# Mutating a minibinder against a LysR family regulator

The target is a bacterial transcriptional regulator of the LysR family.

Target sequence: MAFDGKLLSGIGVMAAVVEAGTFVRAAETLGLTQSGVSRAVARLEQRVGVRLFDRTARAVSLTTEGRRFYEEVSPLLTGIEDAAAAAAVRGHLRVNADAAFGHNVLAPRIGEFLARYPELTMELVVRDRIGDLVAEGLDMAVRFGEPEPSSLICRQIGRSRVLTCASPEYVARRGRPKHPRELARGGHECILVRNTWTGRHFEWEFHKGSEVVPVDVQGRLMVNDSGSLISAMLSGHGVGQPFEFSVRELLDSGRLVQLLPAWSDERYPVHVYHRSREFPAAKVRAFIDFLLTLTDAGPGDAGSGGSRPAARPPGRRP

Starting binder sequence: SDDEDLKPIDMSDLVDALRLIVDAAQENGLPDEEEQKELIKQAQGFNISYDDAEDIFQFVEDKVQ

A model of the two together, with the target as the first chain:
């Protein structure tokens, strides 16, 4: 391994010493003896004809030439690690997603991910229950809602507002409510979404800061997925409560309009789930990184840093 | 064992050769045998011996696999 006289093995050892701060800690990191680390550095110094470390300091100290060399080499060592990580992303990735995320957020952008990793193939299983990842041979699941108790590793990757929306045609026919209570029974046609946990529709809540107004809505249509909800709203049938992630483009284009915008502070988290934390496969890590680019998890989104008062599972229990 | 006949390698030449091979690995992946020889010859353009250029290539290949 590192001490057969190869020039680059010494470069890796030198970088580890700089990063660890002492020869002892570098030896621990590399799985080598301290004398082995010292000899590898000495051989590198002999091969390049210059002293890279100042031997008089209690802590690791680079000479002027050592500092210059390290600053040029360190990014290249990182580049090797990046190339190794990318080369390891291959095989077949099977992912479950609920319809709201899988259909409207993930599927439209999945080509970007696959183009980056040409040795990867993928199966996207869209359904609203997480199921048994092991029994189904799934690598991961992505879902809206608070995490359920499980043995799975769970990581929040973002959050979405719940909006109230309808088509312009519906609004022209039935008017625009000015307060959530105008949606109460008989006021508007509300498209209900089945909560598979309770067997009833998700309850409608309207959030304005800390104020929460539950409304007993009524409608002639109950759907069980985001696609049907959005299609029914677009047809002018009624008012729905989609996740903002699912309808952003439709709002921007004016095909849907938001109702009661002052009452839109409800937020739901989005989580990714997988079976292993200690040694996740490179394909799993790469996909999680991609998911983070699709959500508001980016560090520069200062306007979305609002409160998270009640990112609870959809619907209230009876 | 070390041989005192070995000439010191210029550090900037070493960095340039390493950069060439790392850039290749990042951009397109390391090449097969025929293109490997050509890449090693390009690295020699930085006043690096064939043996040292081959060692650089092998080091990067071992890390990328």
């Amino acid at each position: 391994m590192a001490f057969d006289g190869k020039l680059l093995s010494g470069i890796g050892v030198m970088a580890a010493v700089v990063e660890a701060g002492t020869f002892v800690r570098a030896a621990e990191t590399l799985g080598l003896t301290q004398s082995g680390v010292s000899r590898a550095v000495a051989r590198l110094e002999q091969r390049v004809g210059v002293r890279l470390f100042d031997r008089t300091a209690r802590a690791v100290s680079l000479t002027t030439e050592g500092r210059r060399f390290y600053e040029e080499v360190s990014p290249l060592l990182t580049g090797i690690e990046d190339a190794a990580a990318a080369a390891a992303v291959r095989g077949h990735l099977r992912v479950n997603a609920d319809a709201a995320f899988g259909h409207n957020v993930l599927a439209p952008r999945i080509g970007e991910f696959l183009a980056r990793y040409p040795e990867l193939t993928m199966e996207l299983v869209v359904r609203d229950r997480i199921g048994d990842l092991v029994a189904e041979g799934l690598d991961m699941a992505v879902r809206f809602g608070e995490p359920e108790p499980s043995s799975l590793i769970c990581r929040q990757i973002g959050r979405s507002r719940v909006l109230t929306c309808a088509s312009p045609e519906y609004v022209a026919r039935r008017g625009r409510p000015k307060h959530p209570r105008e949606l109460a029974r008989g006021g508007h046609e509300c498209i209900l979404v089945r909560n598979t946990w309770t067997g009833r529709h998700f309850e409608w809540e309207f959030h304005k800061g800390s104020e929460v107004v539950p409304v007993d809505v009524q409608g002639r249509l109950m759907v069980n997925d985001s696609g049907s909800l959005i299609s029914a709203m677009l047809s002018g049938h009624g008012v729905g409560q989609p996740f903002e992630f699912s309808v952003r483009e439709l709002l921007d284009s004016g095909r849907l309009v938001q109702l009661l915008p002052a009452w839109s502070d409800e937020r739901y988290p989005v989580h990714v789930y997988h079976r292993s934390r200690e040694f996740p496969a490179a394909k799993v890590r790469a996909f999680i990184d991609f998911l983070l680019t699709l959500t508001d998890a980016g560090p520069g989104d200062a306007g979305s840093g609002g409160s998270r008062p009640a990112a609870r599972p959809p619907g209230r229990r009876p | 064992s070390d041989d005192e006949d070995l000439k010191p390698i210029d550090m900037s030449d070493l960095v340039d050769a390493l950069r060439l091979i790392v850039d290749a690995a990042q951009e397109n992946g390391l090449p097969d045998e025929e293109e490997q020889k050509e890449l090693i010859k390009q690295a020699q353009g930085f006043n690096i011996s064939y043996d040292d250029a081959e060692d650089i290539f092998q080091f990067v290949e071992d890390k990328v696999q």

All structures and binding effects here are predicted, not measured, and may be mistaken.

## Design 1: D2S, L6N, F57L

Problem: The binder's loop residue D2 grazes target Q46, while its L6 (loop) and F57 (helix 3) make no lasting contact. What do D2S, L6N and F57L do?

Solution: The modelled interface is essentially unchanged. None of the new residues engages the target, and the starting binder remains the running best.

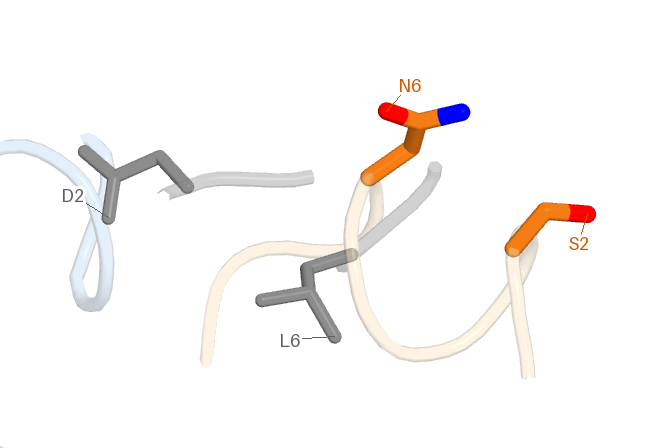
D2S and L6N, with old side chains gray and new ones orange; target residues, blue in other close-ups, are too distant to appear. These views use one predicted model apiece and draw its polar contacts as dashes; the text goes by what most predictions agree on, which may be fewer bonds.

## Design 2: D2E, L14F, V64I

Problem: Binder D2 brushes target Q46, L14 in helix 1 meets target L7, I11 and F69, and V64 in helix 3 meets target A83. How do D2E, L14F and V64I fare?

Solution: The modelled interface holds level, so none is kept. E2 has no stable partner; F14 adds target L8 and I64 adds target A84, without net benefit.

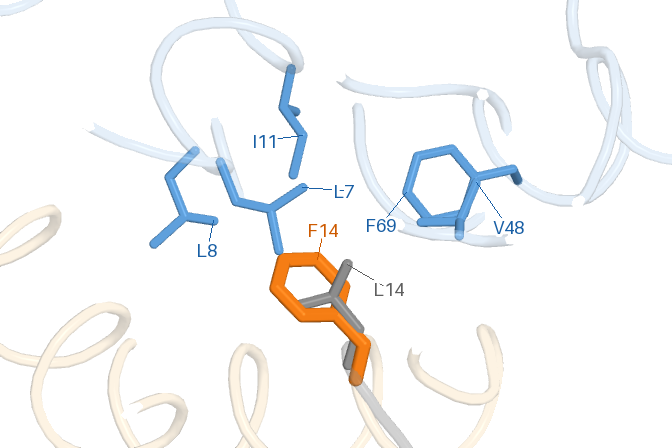
L14F among target L7, L8, I11, V48 and F69.

## Design 3: P8I

Problem: The binder's loop residue P8 rests against target V48 and G49. What follows from P8I?

Solution: Little changes in the modelled interface, and proline stays. Isoleucine touches the same pair, suggesting that either nonpolar side chain suits this spot.

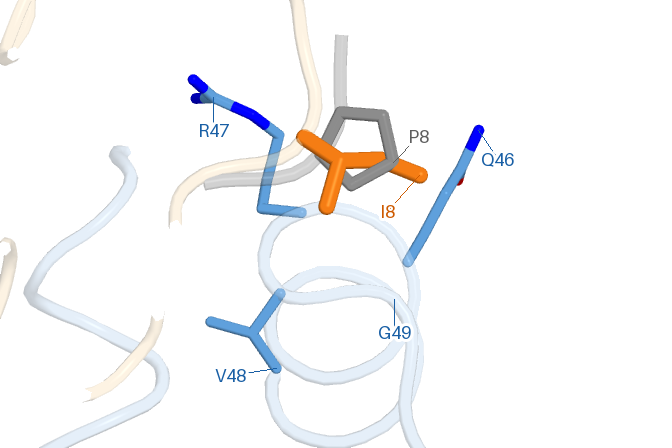
P8I beside target Q46, R47, V48 and G49.

## Design 4: I56R, V60Y, V64A

Problem: Along binder helix 3, I56, V60 and V64 contact target L8, I80 and A83, respectively. What happens with I56R, V60Y and V64A?

Solution: The modelled interface deteriorates sharply, and the mutations are dropped. The binder cannot be placed reliably, so its new contacts are unknown. Added charge, added bulk or a shortened side chain could each disturb this hydrophobic fit.

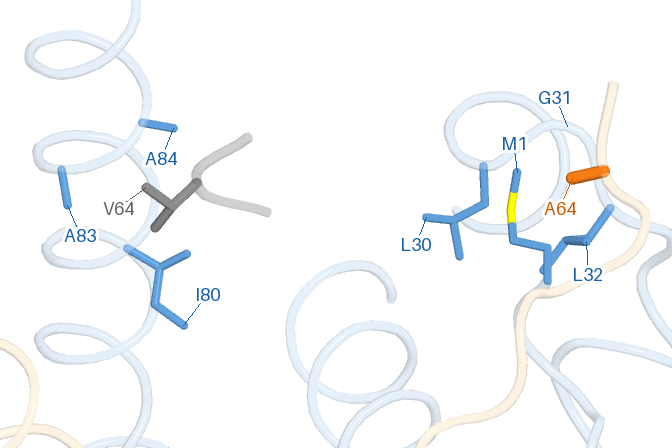
V64A, overlaid on the earlier pose, near target I80, A83 and A84.

## Design 5: E4D, M11P, A25V

Problem: In binder helix 1, M11 contacts target V48, V50 and F69, and A25 skims target A83; the binder's loop residue E4 has no stable partner. What comes of E4D, M11P and A25V?

Solution: The modelled interface improves, making this the running best. D4 stays free, V25 still skims A83, P11 retains only F69, and binder L14 loses target I11. These contacts do not explain the gain. Proline may suit the start of the helix, but no single mutation can be credited.

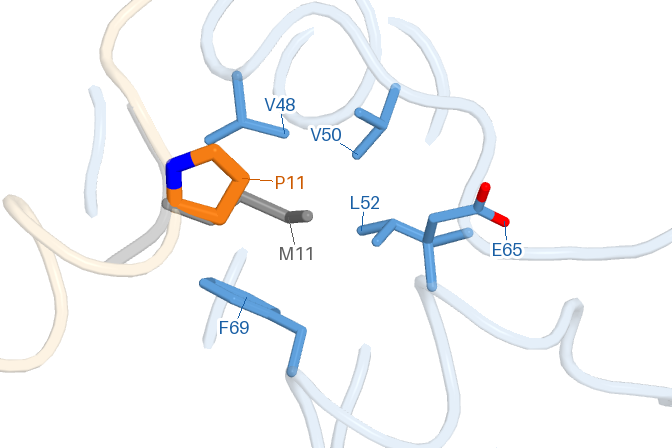
M11P near target V48, V50 and F69.

## Design 6: D2S

Problem: In the running best, the binder's loop residue D2 makes no lasting contact. Does D2S alone matter?

Solution: The modelled interface stays much the same, and D2 is retained. Serine is equally unengaged, so this position probably contributes little.

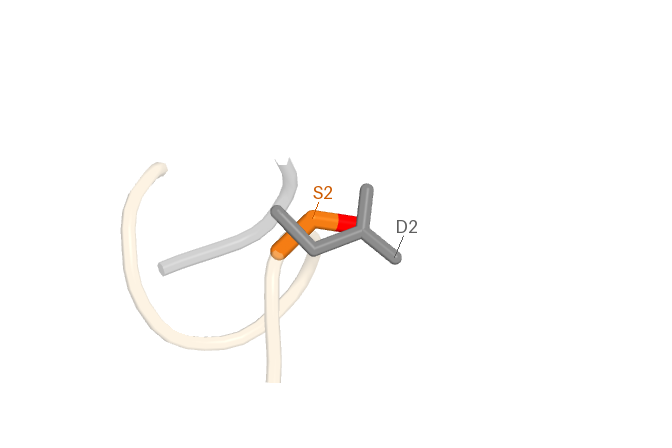
D2S, with no target residue near enough to show.

## Design 7: D52S

Problem: D52 in binder helix 3 forms a salt bridge with target R47. What is the effect of D52S?

Solution: There is no clear change in the modelled interface, so D52 stays. Serine hydrogen-bonds to R47, and binder P8 gains target V48. These contacts may make up for the lost charge pair.

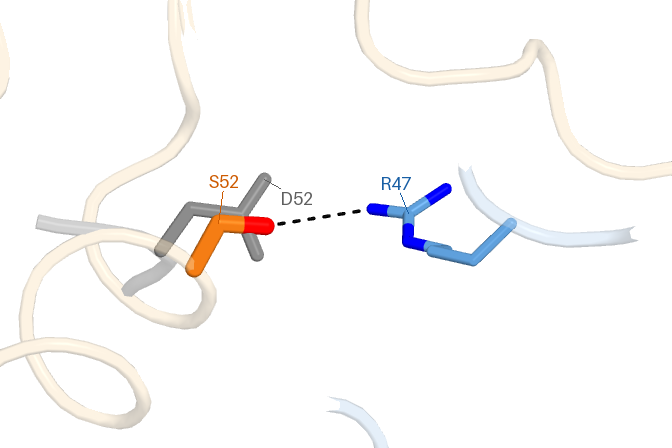
D52S beside target R47.

## Design 8: L6K, I9E, V64M

Problem: Binder loop residues L6 and I9 now lean on target R47, with I9 also making a backbone-to-backbone hydrogen bond to it. Binder V64 meets target A83 and A84. How do L6K, I9E and V64M fare?

Solution: The modelled interface deteriorates greatly, and the running best stands. K6 disengages, E9 loses R47 and only grazes target V48, and binder L14 loses target F69, although M64 adds target I80. Charges replacing hydrophobic side chains may unseat the loop, but the mutations are not tested separately.

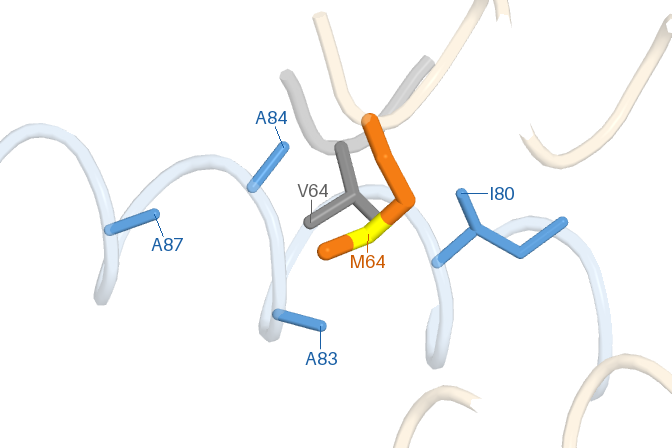
V64M near target I80, A83, A84 and A87.

## Design 9: D52Q, I56M, K63M

Problem: On binder helix 3, D52 pairs with target R47, I56 touches target L8, and K63 lies against target I80. What do D52Q, I56M and K63M bring?

Solution: A large deterioration of the modelled interface rules them out. The binder shifts and Q52 loses R47, while both methionines keep their predecessors' partners. Losing the polar link, which serine preserved, may matter, as may the methionines' different shapes.

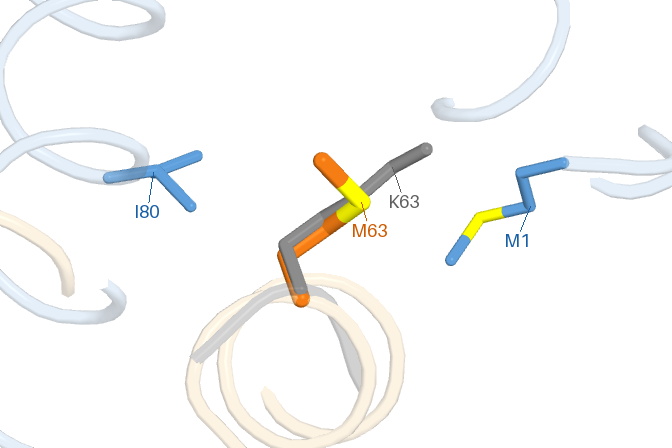
K63M near target M1 and I80.

## Design 10: P8I, Q26K, D55S

Problem: Binder P8 (loop) touches target G49, Q26 (helix 1) rests on target G79, and D55 (helix 3) brushes target L8. What results from P8I, Q26K and D55S?

Solution: The modelled interface is about as good as before, and nothing is carried forward. I8 meets target V48 and G49, S55 meets target D4, and K26 keeps G79. Lysine, long and polar-tipped, can apparently stand in for glutamine.

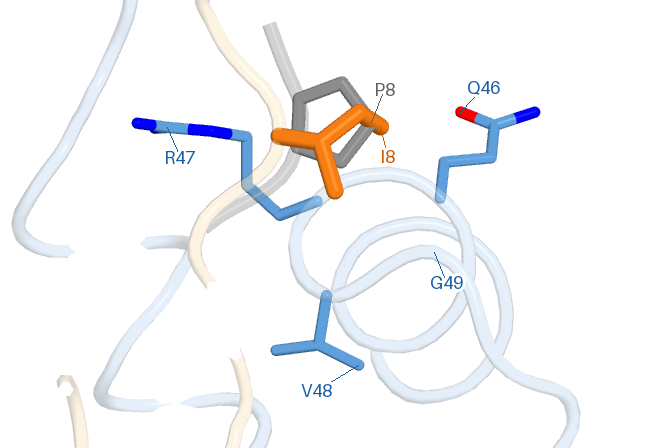
P8I alongside target R47, V48 and G49.

## Design 11: L6Q, L14F, Q26L

Problem: The binder's loop residue L6 contacts target R47; in helix 1, L14 meets target L7, L8 and F69, and Q26 meets target G79. Where do L6Q, L14F and Q26L lead?

Solution: The modelled interface deteriorates, so all are discarded. F14 adds target I11 and binder L18 gains target V73, but Q6 disengages and L26 only skims target G79, I80 and A83. Binder V22 and V64 lose G79 and A83, respectively. Since L14F is tolerated in design 2, the other mutations seem likelier causes.

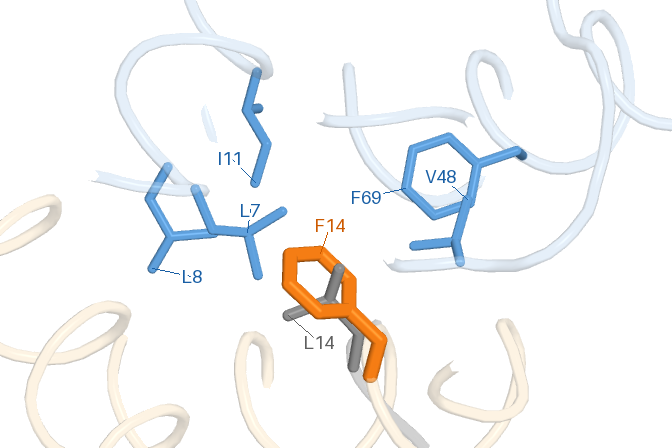
L14F surrounded by target L7, L8, I11, V48 and F69.

## Design 12: Q26M

Problem: Q26 in binder helix 1 sits against target G79. What does Q26M do alone?

Solution: The modelled interface deteriorates severely, and glutamine stays. M26 contacts target A83 instead. Binder L14 gains target I11, but binder V22 and V64 again lose G79 and A83. A hydrophobic residue here may drift toward A83 and disturb neighbouring contacts, which would also fit Q26L.

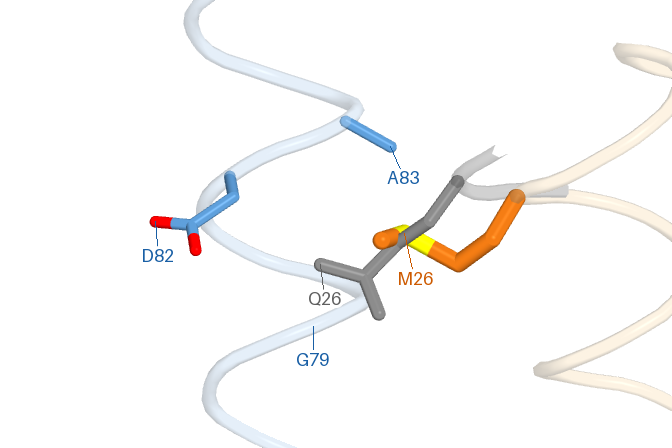
Q26M beside target G79, D82 and A83.

## Design 13: K63G

Problem: Near the end of binder helix 3, K63 lies against target I80. How does K63G fare?

Solution: The modelled interface improves, and K63G joins the running best. Glycine only brushes target I80 and A84, while binder V22 gains target L76. Removing a long side chain may let the helices settle against the target, room that methionine in design 9 would not offer.

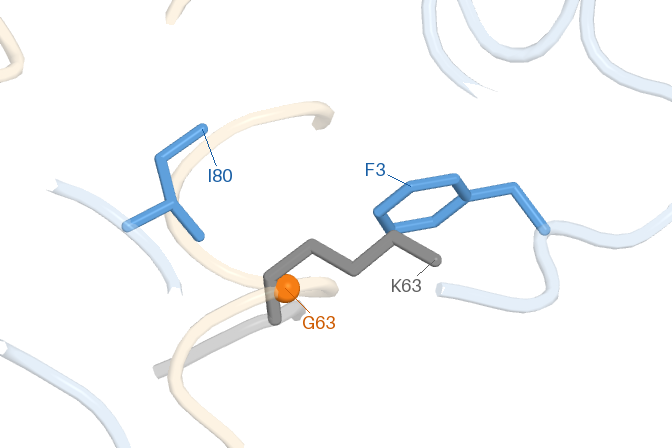
K63G near target F3 and I80.

## Design 14: I9W, R19K, V25L

Problem: The binder's loop residue I9 touches and hydrogen-bonds to target R47; in helix 1, R19 meets target L76 and V25 grazes target A83. What happens with I9W, R19K and V25L?

Solution: The modelled interface deteriorates, leaving the running best in place. W9 keeps the backbone bond and adds target L7 and V48, K19 keeps L76, and L25 meets A83 more fully. The binder shifts: its L14 and D52 gain target L7 and its I56 gains target I80, but its V15, Q26 and F59 lose target F69, G79 and S9, respectively. Added bulk may force this rearrangement.

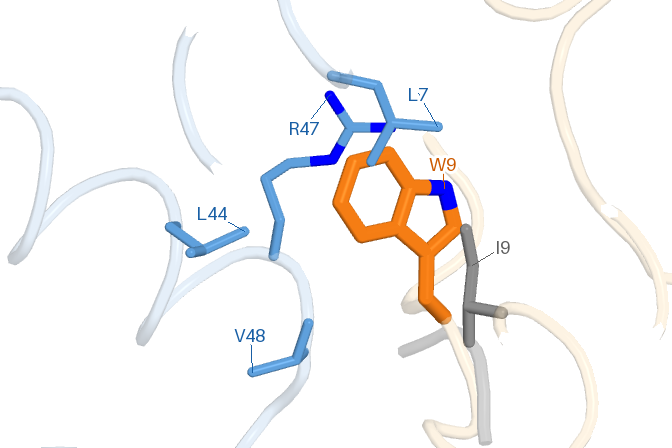
I9W among target L7, L44, R47 and V48.

## What this target wants from a binder

The overall best is design 13, carrying E4D, M11P, A25V and K63G. Its interface is confidently modelled and greatly improved over the start.

Final binder sequence: SDDDDLKPIDPSDLVDALRLIVDAVQENGLPDEEEQKELIKQAQGFNISYDDAEDIFQFVEDGVQ

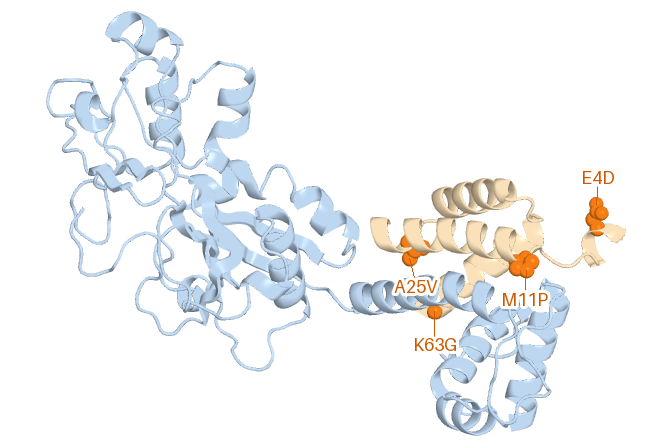
The final complex, with the target pale blue, the binder pale orange and mutated side chains as orange spheres.

The predictions favor a largely hydrophobic face on two binder helices. In helix 1, P11, L14 and V15 cover target F69, while binder L18, R19 and V22 cover target L76. In helix 3, I56, F59, V60 and V64 span target L8, I80 and A83.

They also favor binder I9 with its backbone bond to target R47, aspartate or serine at binder position 52 to reach that same arginine, a long polar side chain at 26, and glycine at 63. They argue against hydrophobic replacements at 26 and, less certainly because the mutations come in groups, against charge at 6, 9 or 56 and extra bulk at 9 or 60. More contacts alone do not ensure better predicted binding.